Q: A proline sits in a loop of the target, beside strands lined with arginines and lysines. The target is an HU family DNA-binding protein from Polyangia, and its partner is an 87-residue minibinder.

Target: MTRRELIEYVQRQLGGDEAAGEAAELGGRQIGRVLDAAFAGIAEALRSEGRYSHPGFGTFTIKAQPARPGLHPKTGEVIEIAAATTVRFKPAREFKTTLE

Starting binder: GVSEEELIRVVEEALREYGYDEPEDIEYGRKFARLMYEYGLGDNLYLIVINFPDNFLDAFDVFKDAVERGEEVNEEMARKAYEILIQ

A model of the two together, with the target as the first chain:
């Protein structure tokens, strides 16, 4: 699914609701702006707090770790552990159940 | 080496940091830590949790899914998780 297809999906979902239908007449352009603003807010939460949780869907996390000395987990040798950023999505139980 | 209690604490903290904070996630985290400790892999898990969280979370996901499917919790399961931890 592309951004354009998501806009069309959202438009169909709202088109049967009188409160959202004719009075709101949501063109693809308006829906696109709302979606872009929503993803910008999610990105800001991830940048500033390292976390965004969406009820019924899941939790996004970002955590950066610096380069540092450590032990190789297999050999026990001292190694340089590279700086890394871990990005994870943990599905909510409710959502995961729909995928089983 | 690390004590079982400290290993459990570190595993629980890591799970919460990465969005695995539902009660069942924490319960499975304790089971995973105890399993790895029982079969002499506690120090290995400890190092991976601290330094390679992606490997830890991948191994944890496989462990949790296997137990939820009803697979037996034994040394074979511990060693399969270890192979993921060290990838």
């Amino acid at each position: 699914m592309t951004r354009r297809e998501l806009i069309e999906y959202v438009q169909r979902q709202l088109g049967g609701d009188e409160a959202a239908g004719e009075a709101a007449e949501l063109g693809g352009r308006q829906i696109g702006r709302v979606l872009d603003a929503a993803f910008a807010g999610i990105a800001e939460a991830l940048r500033s707090e390292g976390r965004y949780s969406h009820p019924g869907f899941g939790t996004f996390t970002i955590k950066a770790q610096p380069a540092r000395p450590g032990l190789h987990p297999k050999t026990g040798e001292v190694i340089e552990i590279a700086a890394a950023t871990t990005v994870r999505f943990k599905p909510a139980r409710e959502f995961k159940t729909t995928l089983e | 080496g690390v004590s079982e209690e400290e290993l459990i604490r570190v595993v629980e903290e890591a799970l919460r940091e990465y969005g695995y904070d539902e009660p069942e996630d924490i319960e499975y985290g304790r089971k995973f830590a105890r399993l790895m400790y029982e079969y002499g892999l506690g120090d290995n898990l400890y190092l991976i949790v601290i330094n390679f969280p992606d490997n830890f979370l991948d191994a944890f996901d496989v462990f949790k899914d296997a137990v939820e499917r009803g697979e037996e919790v034994n040394e074979e399961m511990a060693r399969k998780a270890y192979e993921i931890l060290i990838q």

What kind of evidence do we have?

A: Every structure and binding outcome here is computed by a model, with nothing measured in the laboratory. Each mutant is built on the running best and compared with it. Substitutions are always in the binder.

Q: What does Y18→Q + G19→D do? Y18, in the first helix, packs against target K63 and T86, and G19, in the following loop, grazes target R51, T59, T61 and K90.

A: The calculation strongly disfavors it and finds no reliable binding arrangement. Losing the ring or crowding a charge into glycine's place could each be responsible.

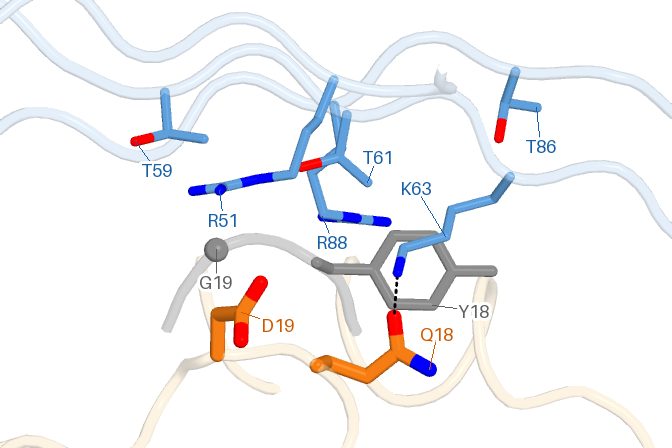
Y18→Q + G19→D near target T59, T61, K63 and T86, with old side chains gray, new ones orange and target residues blue. The close-ups each come from a single predicted structure, whose polar contacts are dashed; only those that persist from model to model count as bonds in the text.

Q: And R16→T + E24→R? R16 hydrogen-bonds to target R51 through its backbone, while E24, in the second helix, forms a salt bridge with target R93.

A: This mutant comes out behind in the prediction. T16 keeps the backbone bond, though neighboring E17 loses its own. R24 lies against target R93, so repulsion replacing attraction is a plausible cost.

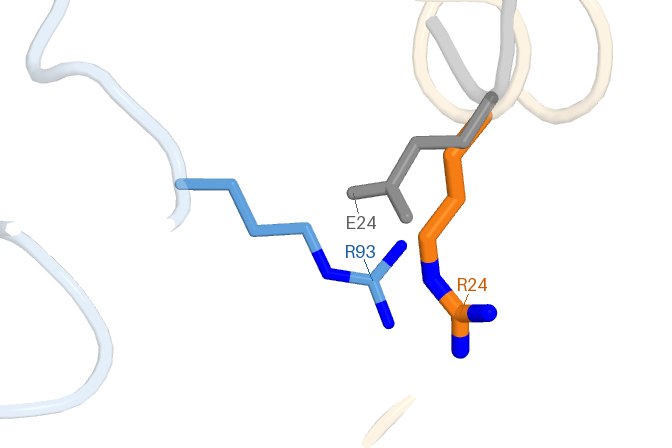
E24→R beside target R93.

Q: Y20→W + D21→N alters the loop where Y20 rests on target K90 and D21 pairs with target R51. How does it fare?

A: It is a much poorer predicted binder. W20 still rests on K90, but neutral N21 holds no lasting contact, and binder E22 and D61 lose their salt bridges. The missing charge may matter, as may the bulkier ring.

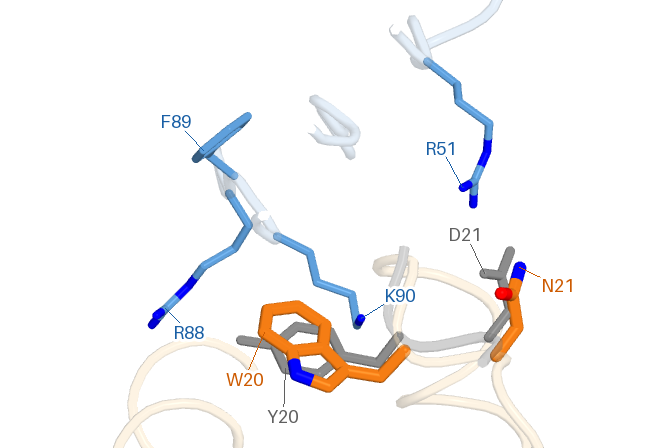
Y20→W + D21→N with target R51, R88, F89 and K90.

Q: What about G19→A + D21→E, changing the glycine that grazes the target's strands and the aspartate paired with target R51?

A: The calculation favors it, and it becomes the running best. A19 packs on target T59 and K90, and E21 keeps the R51 salt bridge, although binder E22 loses its bridge to K90. The methyl probably fills a small gap, but the longer acid may contribute too.

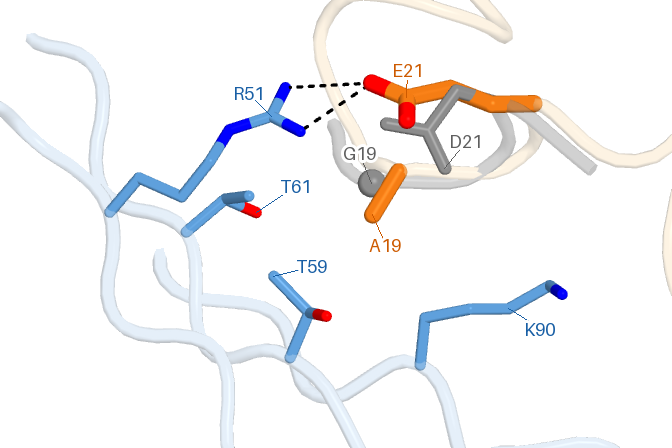
G19→A + D21→E with target R51, T59, T61 and K90.

Q: How about N44→Q + F52→M? N44, in the third helix, hydrogen-bonds to the backbone of target P73, and F52, in the next loop, packs on that proline and target I81.

A: The pair is predicted to diminish binding sharply. Q44 makes no stable contact, M52 only brushes P73, and binder residues 50 and 51 lose hydrogen bonds. The proline's loop may need the amide's exact reach, a flat ring to lean on, or both.

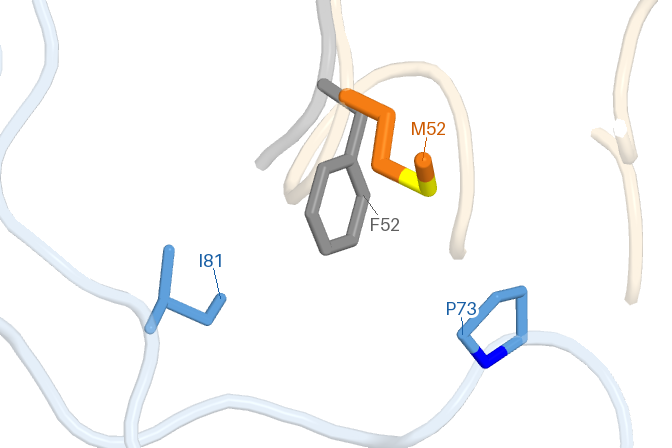
F52→M beside target P73 and I81.

Q: And Y18→G + N44→H? Y18 now lies against target K63, T86 and R88, and N44 has its bond to the target P73 backbone.

A: That falls far behind in the prediction. G18 hardly reaches target T61 and K90, while H44 skims P73 without the hydrogen bond. Two parts of the interface lose contacts at once, so the blame cannot be divided.

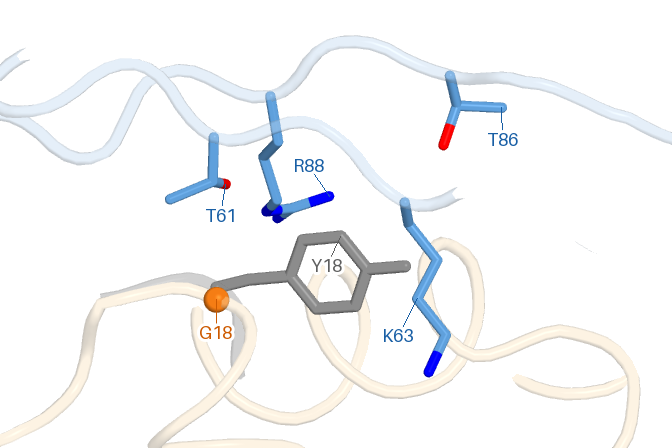
Y18→G with target T61, K63, T86 and R88.

Q: R16→E + I86→Y changes the backbone partner of target R51 and a fifth-helix residue that packs on target K74. What happens?

A: The calculation disfavors it. E16 retains the backbone bond, and Y86 adds packing and a backbone hydrogen bond at target P73, so the contacts do not explain the result.

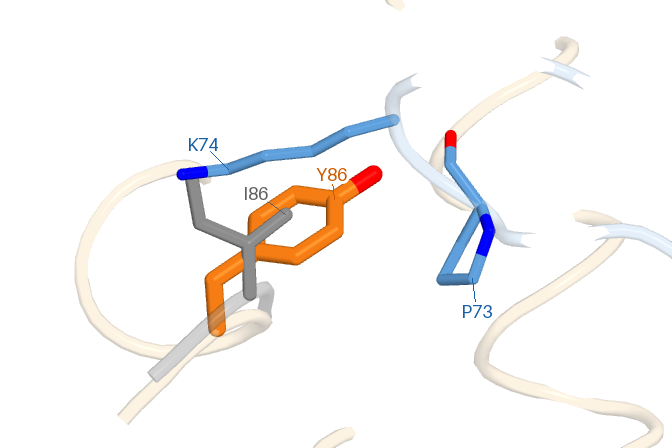
I86→Y beside target P73 and K74.

Q: What of Y18→W + I48→V? The tyrosine covers target K63, T86 and R88, and I48, in the third helix, touches target P73.

A: This is a better predicted binder, and both substitutions carry forward. W18 keeps the tyrosine's partners and adds target T61, while V48 stays on P73. Binder D65 loses its bridge to target K96. A broader ring plausibly covers more of the strands, though valine's share is unknown.

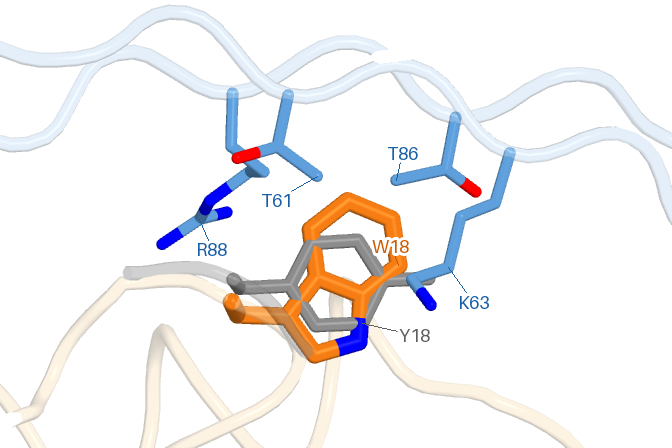
Y18→W against target T61, K63, T86 and R88.

Q: And E17→D + I86→L, where E17's backbone bonds to target R51 and I86 rests on target K74?

A: Predicted binding is about the same, so the running best stays. D17 preserves the bond, and L86 touches target P73 as well as K74. Both look like tolerated swaps between similar side chains.

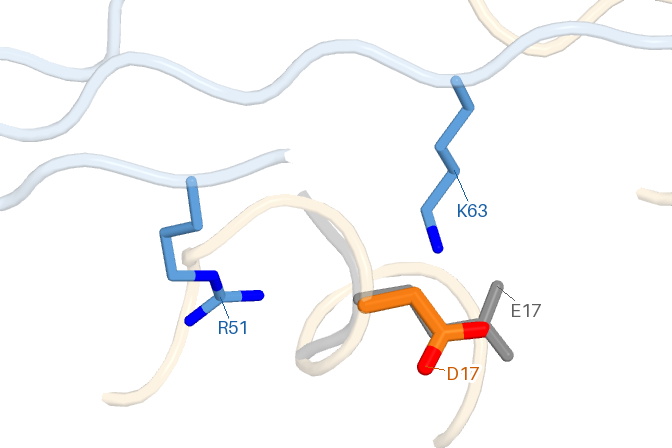
E17→D near target R51 and K63.

Q: Suppose the pair is E17→D + K64→M. Besides E17's bond to target R51, this involves K64 in the fourth helix, close to the like charge of target K96.

A: It comes out level in the prediction and is not kept. D17 holds the bond, M64 grazes target R93 and K96, and binder E22 gains contacts with target K90 and R93. Removing a repulsion should help, yet no net benefit appears.

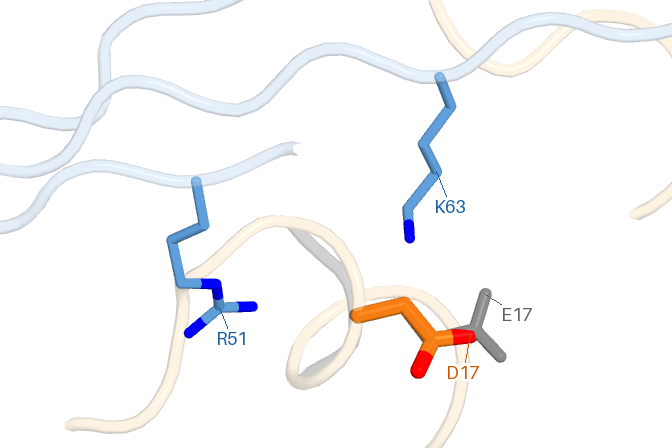
E17→D with target R51 and K63.

Q: And E17→D + I50→N? E17 has that same bond to target R51, and I50, in the third helix, only brushes target Q65 and R68.

A: The calculation has no real preference, leaving the running best in place. D17 trades its backbone bond for a salt bridge to target K63, and N50 makes a backbone hydrogen bond to Q65. The gains and the loss may offset each other.

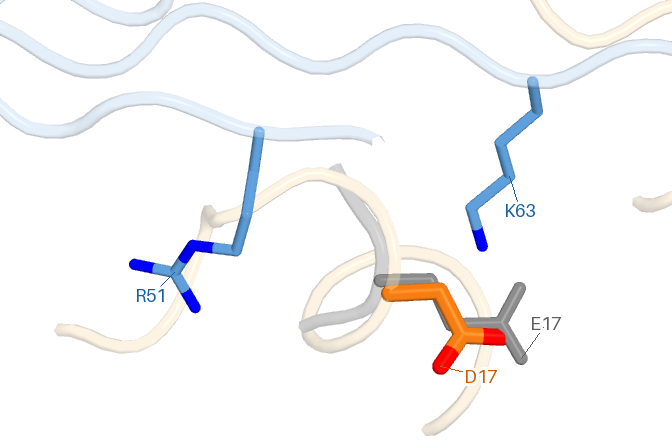
E17→D shown alongside target R51 and K63.

Q: What does A19→G + A81→L do? A19 packs on target T59 and K90, while A81, in the fifth helix, has no regular contact with the target.

A: It is predicted to diminish binding. G19 only skims the strands, binder E17 loses its bond to target R51, and L81 stays out of contact. This supports a role for the alanine methyl, although leucine could have an effect within the binder.

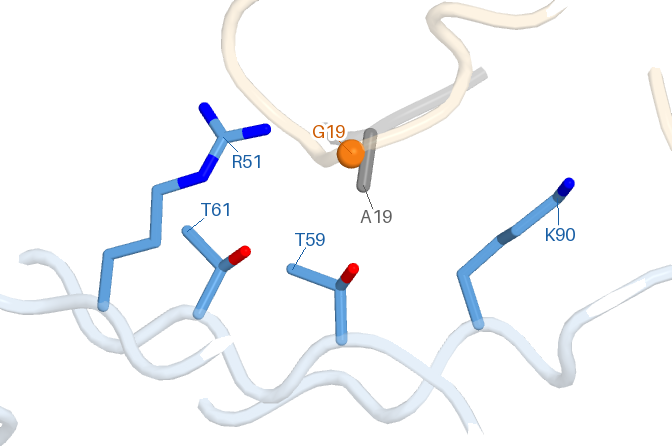
A19→G with target R51, T59, T61 and K90.

Q: E21→Y + D54→E replaces two salt-bridging residues: E21 pairs with target R51, and D54, in the fourth helix, with target R88. What is the result?

A: A poorer predicted binder. Y21 offers R51 a hydrogen bond without a charge, E54 packs on target T86 instead of bridging to R88, and binder A19 slips off target K90. The lost charge pairs are the likely cost, and they suggest that an acid's length matters too.

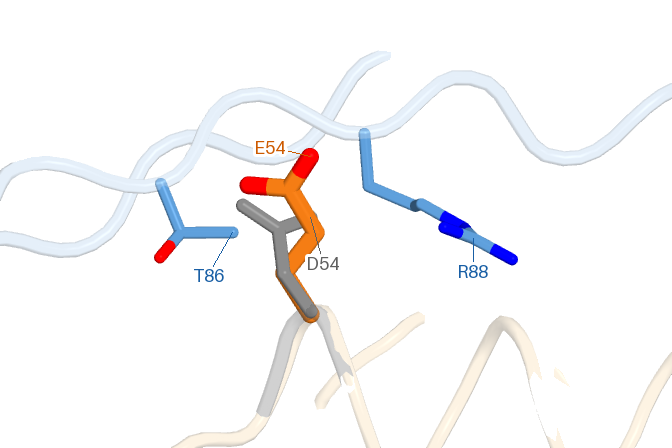
D54→E near target T86 and R88.

Q: How does L47→D + D65→T fare? L47, in the third helix, packs on target L71 and P73, and D65, in the fourth, just reaches target K96.

A: It comes out behind in the prediction. D47 scarcely meets L71, T65 has no persistent contact, and binder N44 loses its bond to P73. A short, charged side chain probably suits this nonpolar patch poorly.

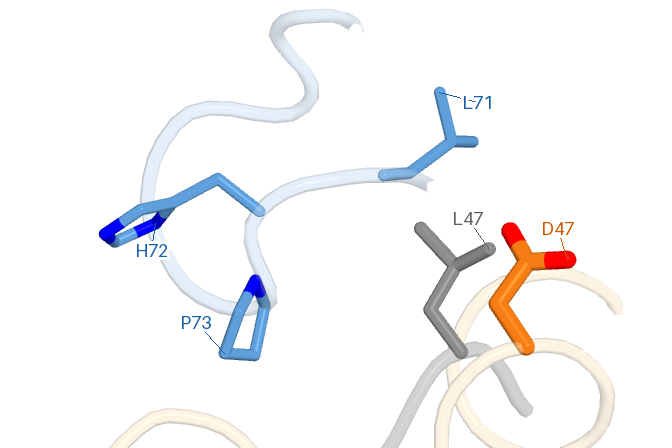
L47→D with target L71, H72 and P73.

Q: What about I50→N + K64→M? I50 lightly touches target Q65 and R68, and K64 sits near positively charged target K96.

A: Together they are predicted to boost binding, making this the running best. N50 bonds to Q65 through its backbone, and M64 grazes target R93 and K96. Binder E22 gains a salt bridge to target K90, plus packing and a backbone hydrogen bond at R93, while E17 loses its bond to target R51. Each substitution made no clear difference alongside E17→D, so small benefits may be adding up, or D17 may have masked them.

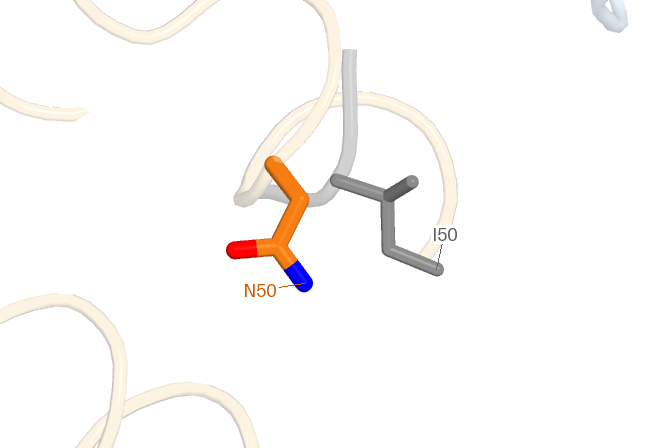
I50→N, with no target residue near enough to be drawn.

Q: And Y20→N + V48→R, where Y20 packs on target K90 and V48 on target P73?

A: The calculation disfavors it heavily and cannot place the binder with confidence. Losing the ring against the lysine could hurt, as could putting a long, positive side chain by the proline.

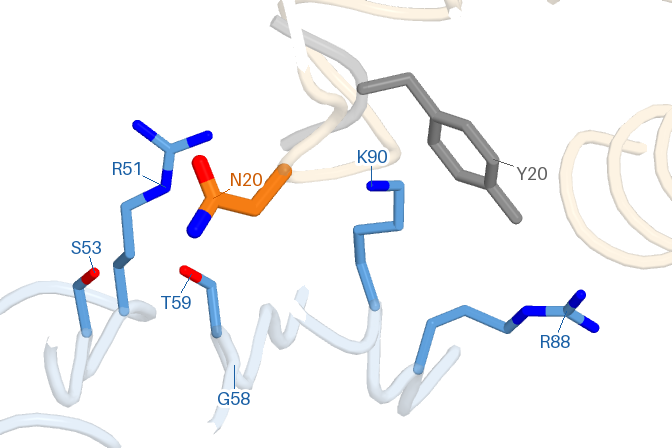
Y20→N, with the mutant laid onto the earlier design's pose, near target R51, T59, R88 and K90.

Q: What does Y28→N + M64→E do? Y28, in the second helix, grazes target R93, and M64 grazes target R93 and K96.

A: Predicted binding hardly moves, and neither substitution is kept. N28 still only brushes R93. E64 forms a salt bridge with R93, but binder E68 loses one with K96, so charge pairs may simply be exchanged.

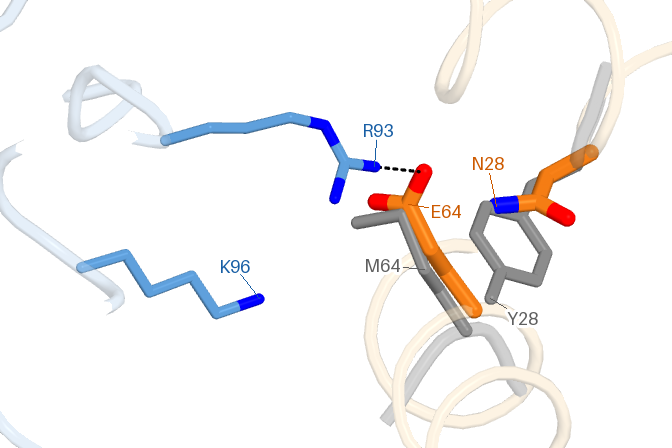
M64→E + Y28→N near target R93 and K96.

Q: Which design is best overall?

A: The one carrying Y18→W + G19→A + D21→E + I48→V + I50→N + K64→M. It is a far better predicted binder than the start, and its interface is modelled with confidence.

Final binder: GVSEEELIRVVEEALREWAYEEPEDIEYGRKFARLMYEYGLGDNLYLVVNNFPDNFLDAFDVFMDAVERGEEVNEEMARKAYEILIQ

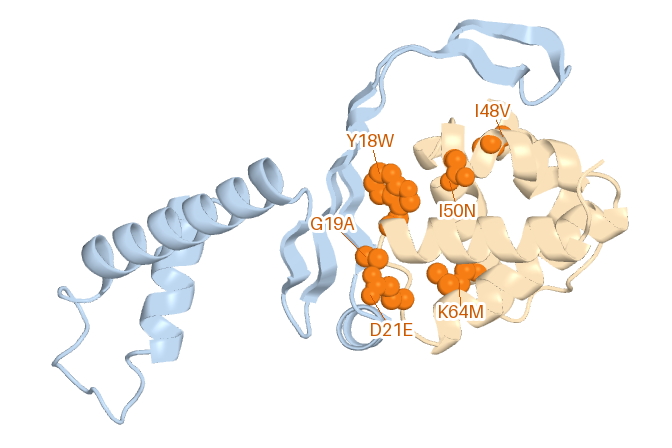
The final complex, with the target pale blue, the binder pale orange and side chains that differ from the start as orange spheres.

Q: What does this target want from a binder?

A: Since the substitutions come in pairs, individual roles are inferred. On the strands, the predictions favor a broad aromatic at binder position 18, over target T61, K63, T86 and R88, with a small alanine at 19 and tyrosine at 20 against target K90. Around target P73, they favor the hydrogen bond from binder N44 and nonpolar packing from L47, V48 and F52.

Acids meet the target's positive charges: binder E21 faces R51, E22 and D25 face K90 and R93, D54, D58 and D61 surround R88, and D65 and E68 reach K96. Asparagine at binder position 50 and methionine at 64 are favored together.

The predictions argue against stripping the rings from binder positions 18, 20 and 52, neutralizing 21, replacing N44, lengthening D54, or placing a positive charge opposite target R93 or any charge at 47 or 48. They also give no sign that an extra contact is enough to improve a design.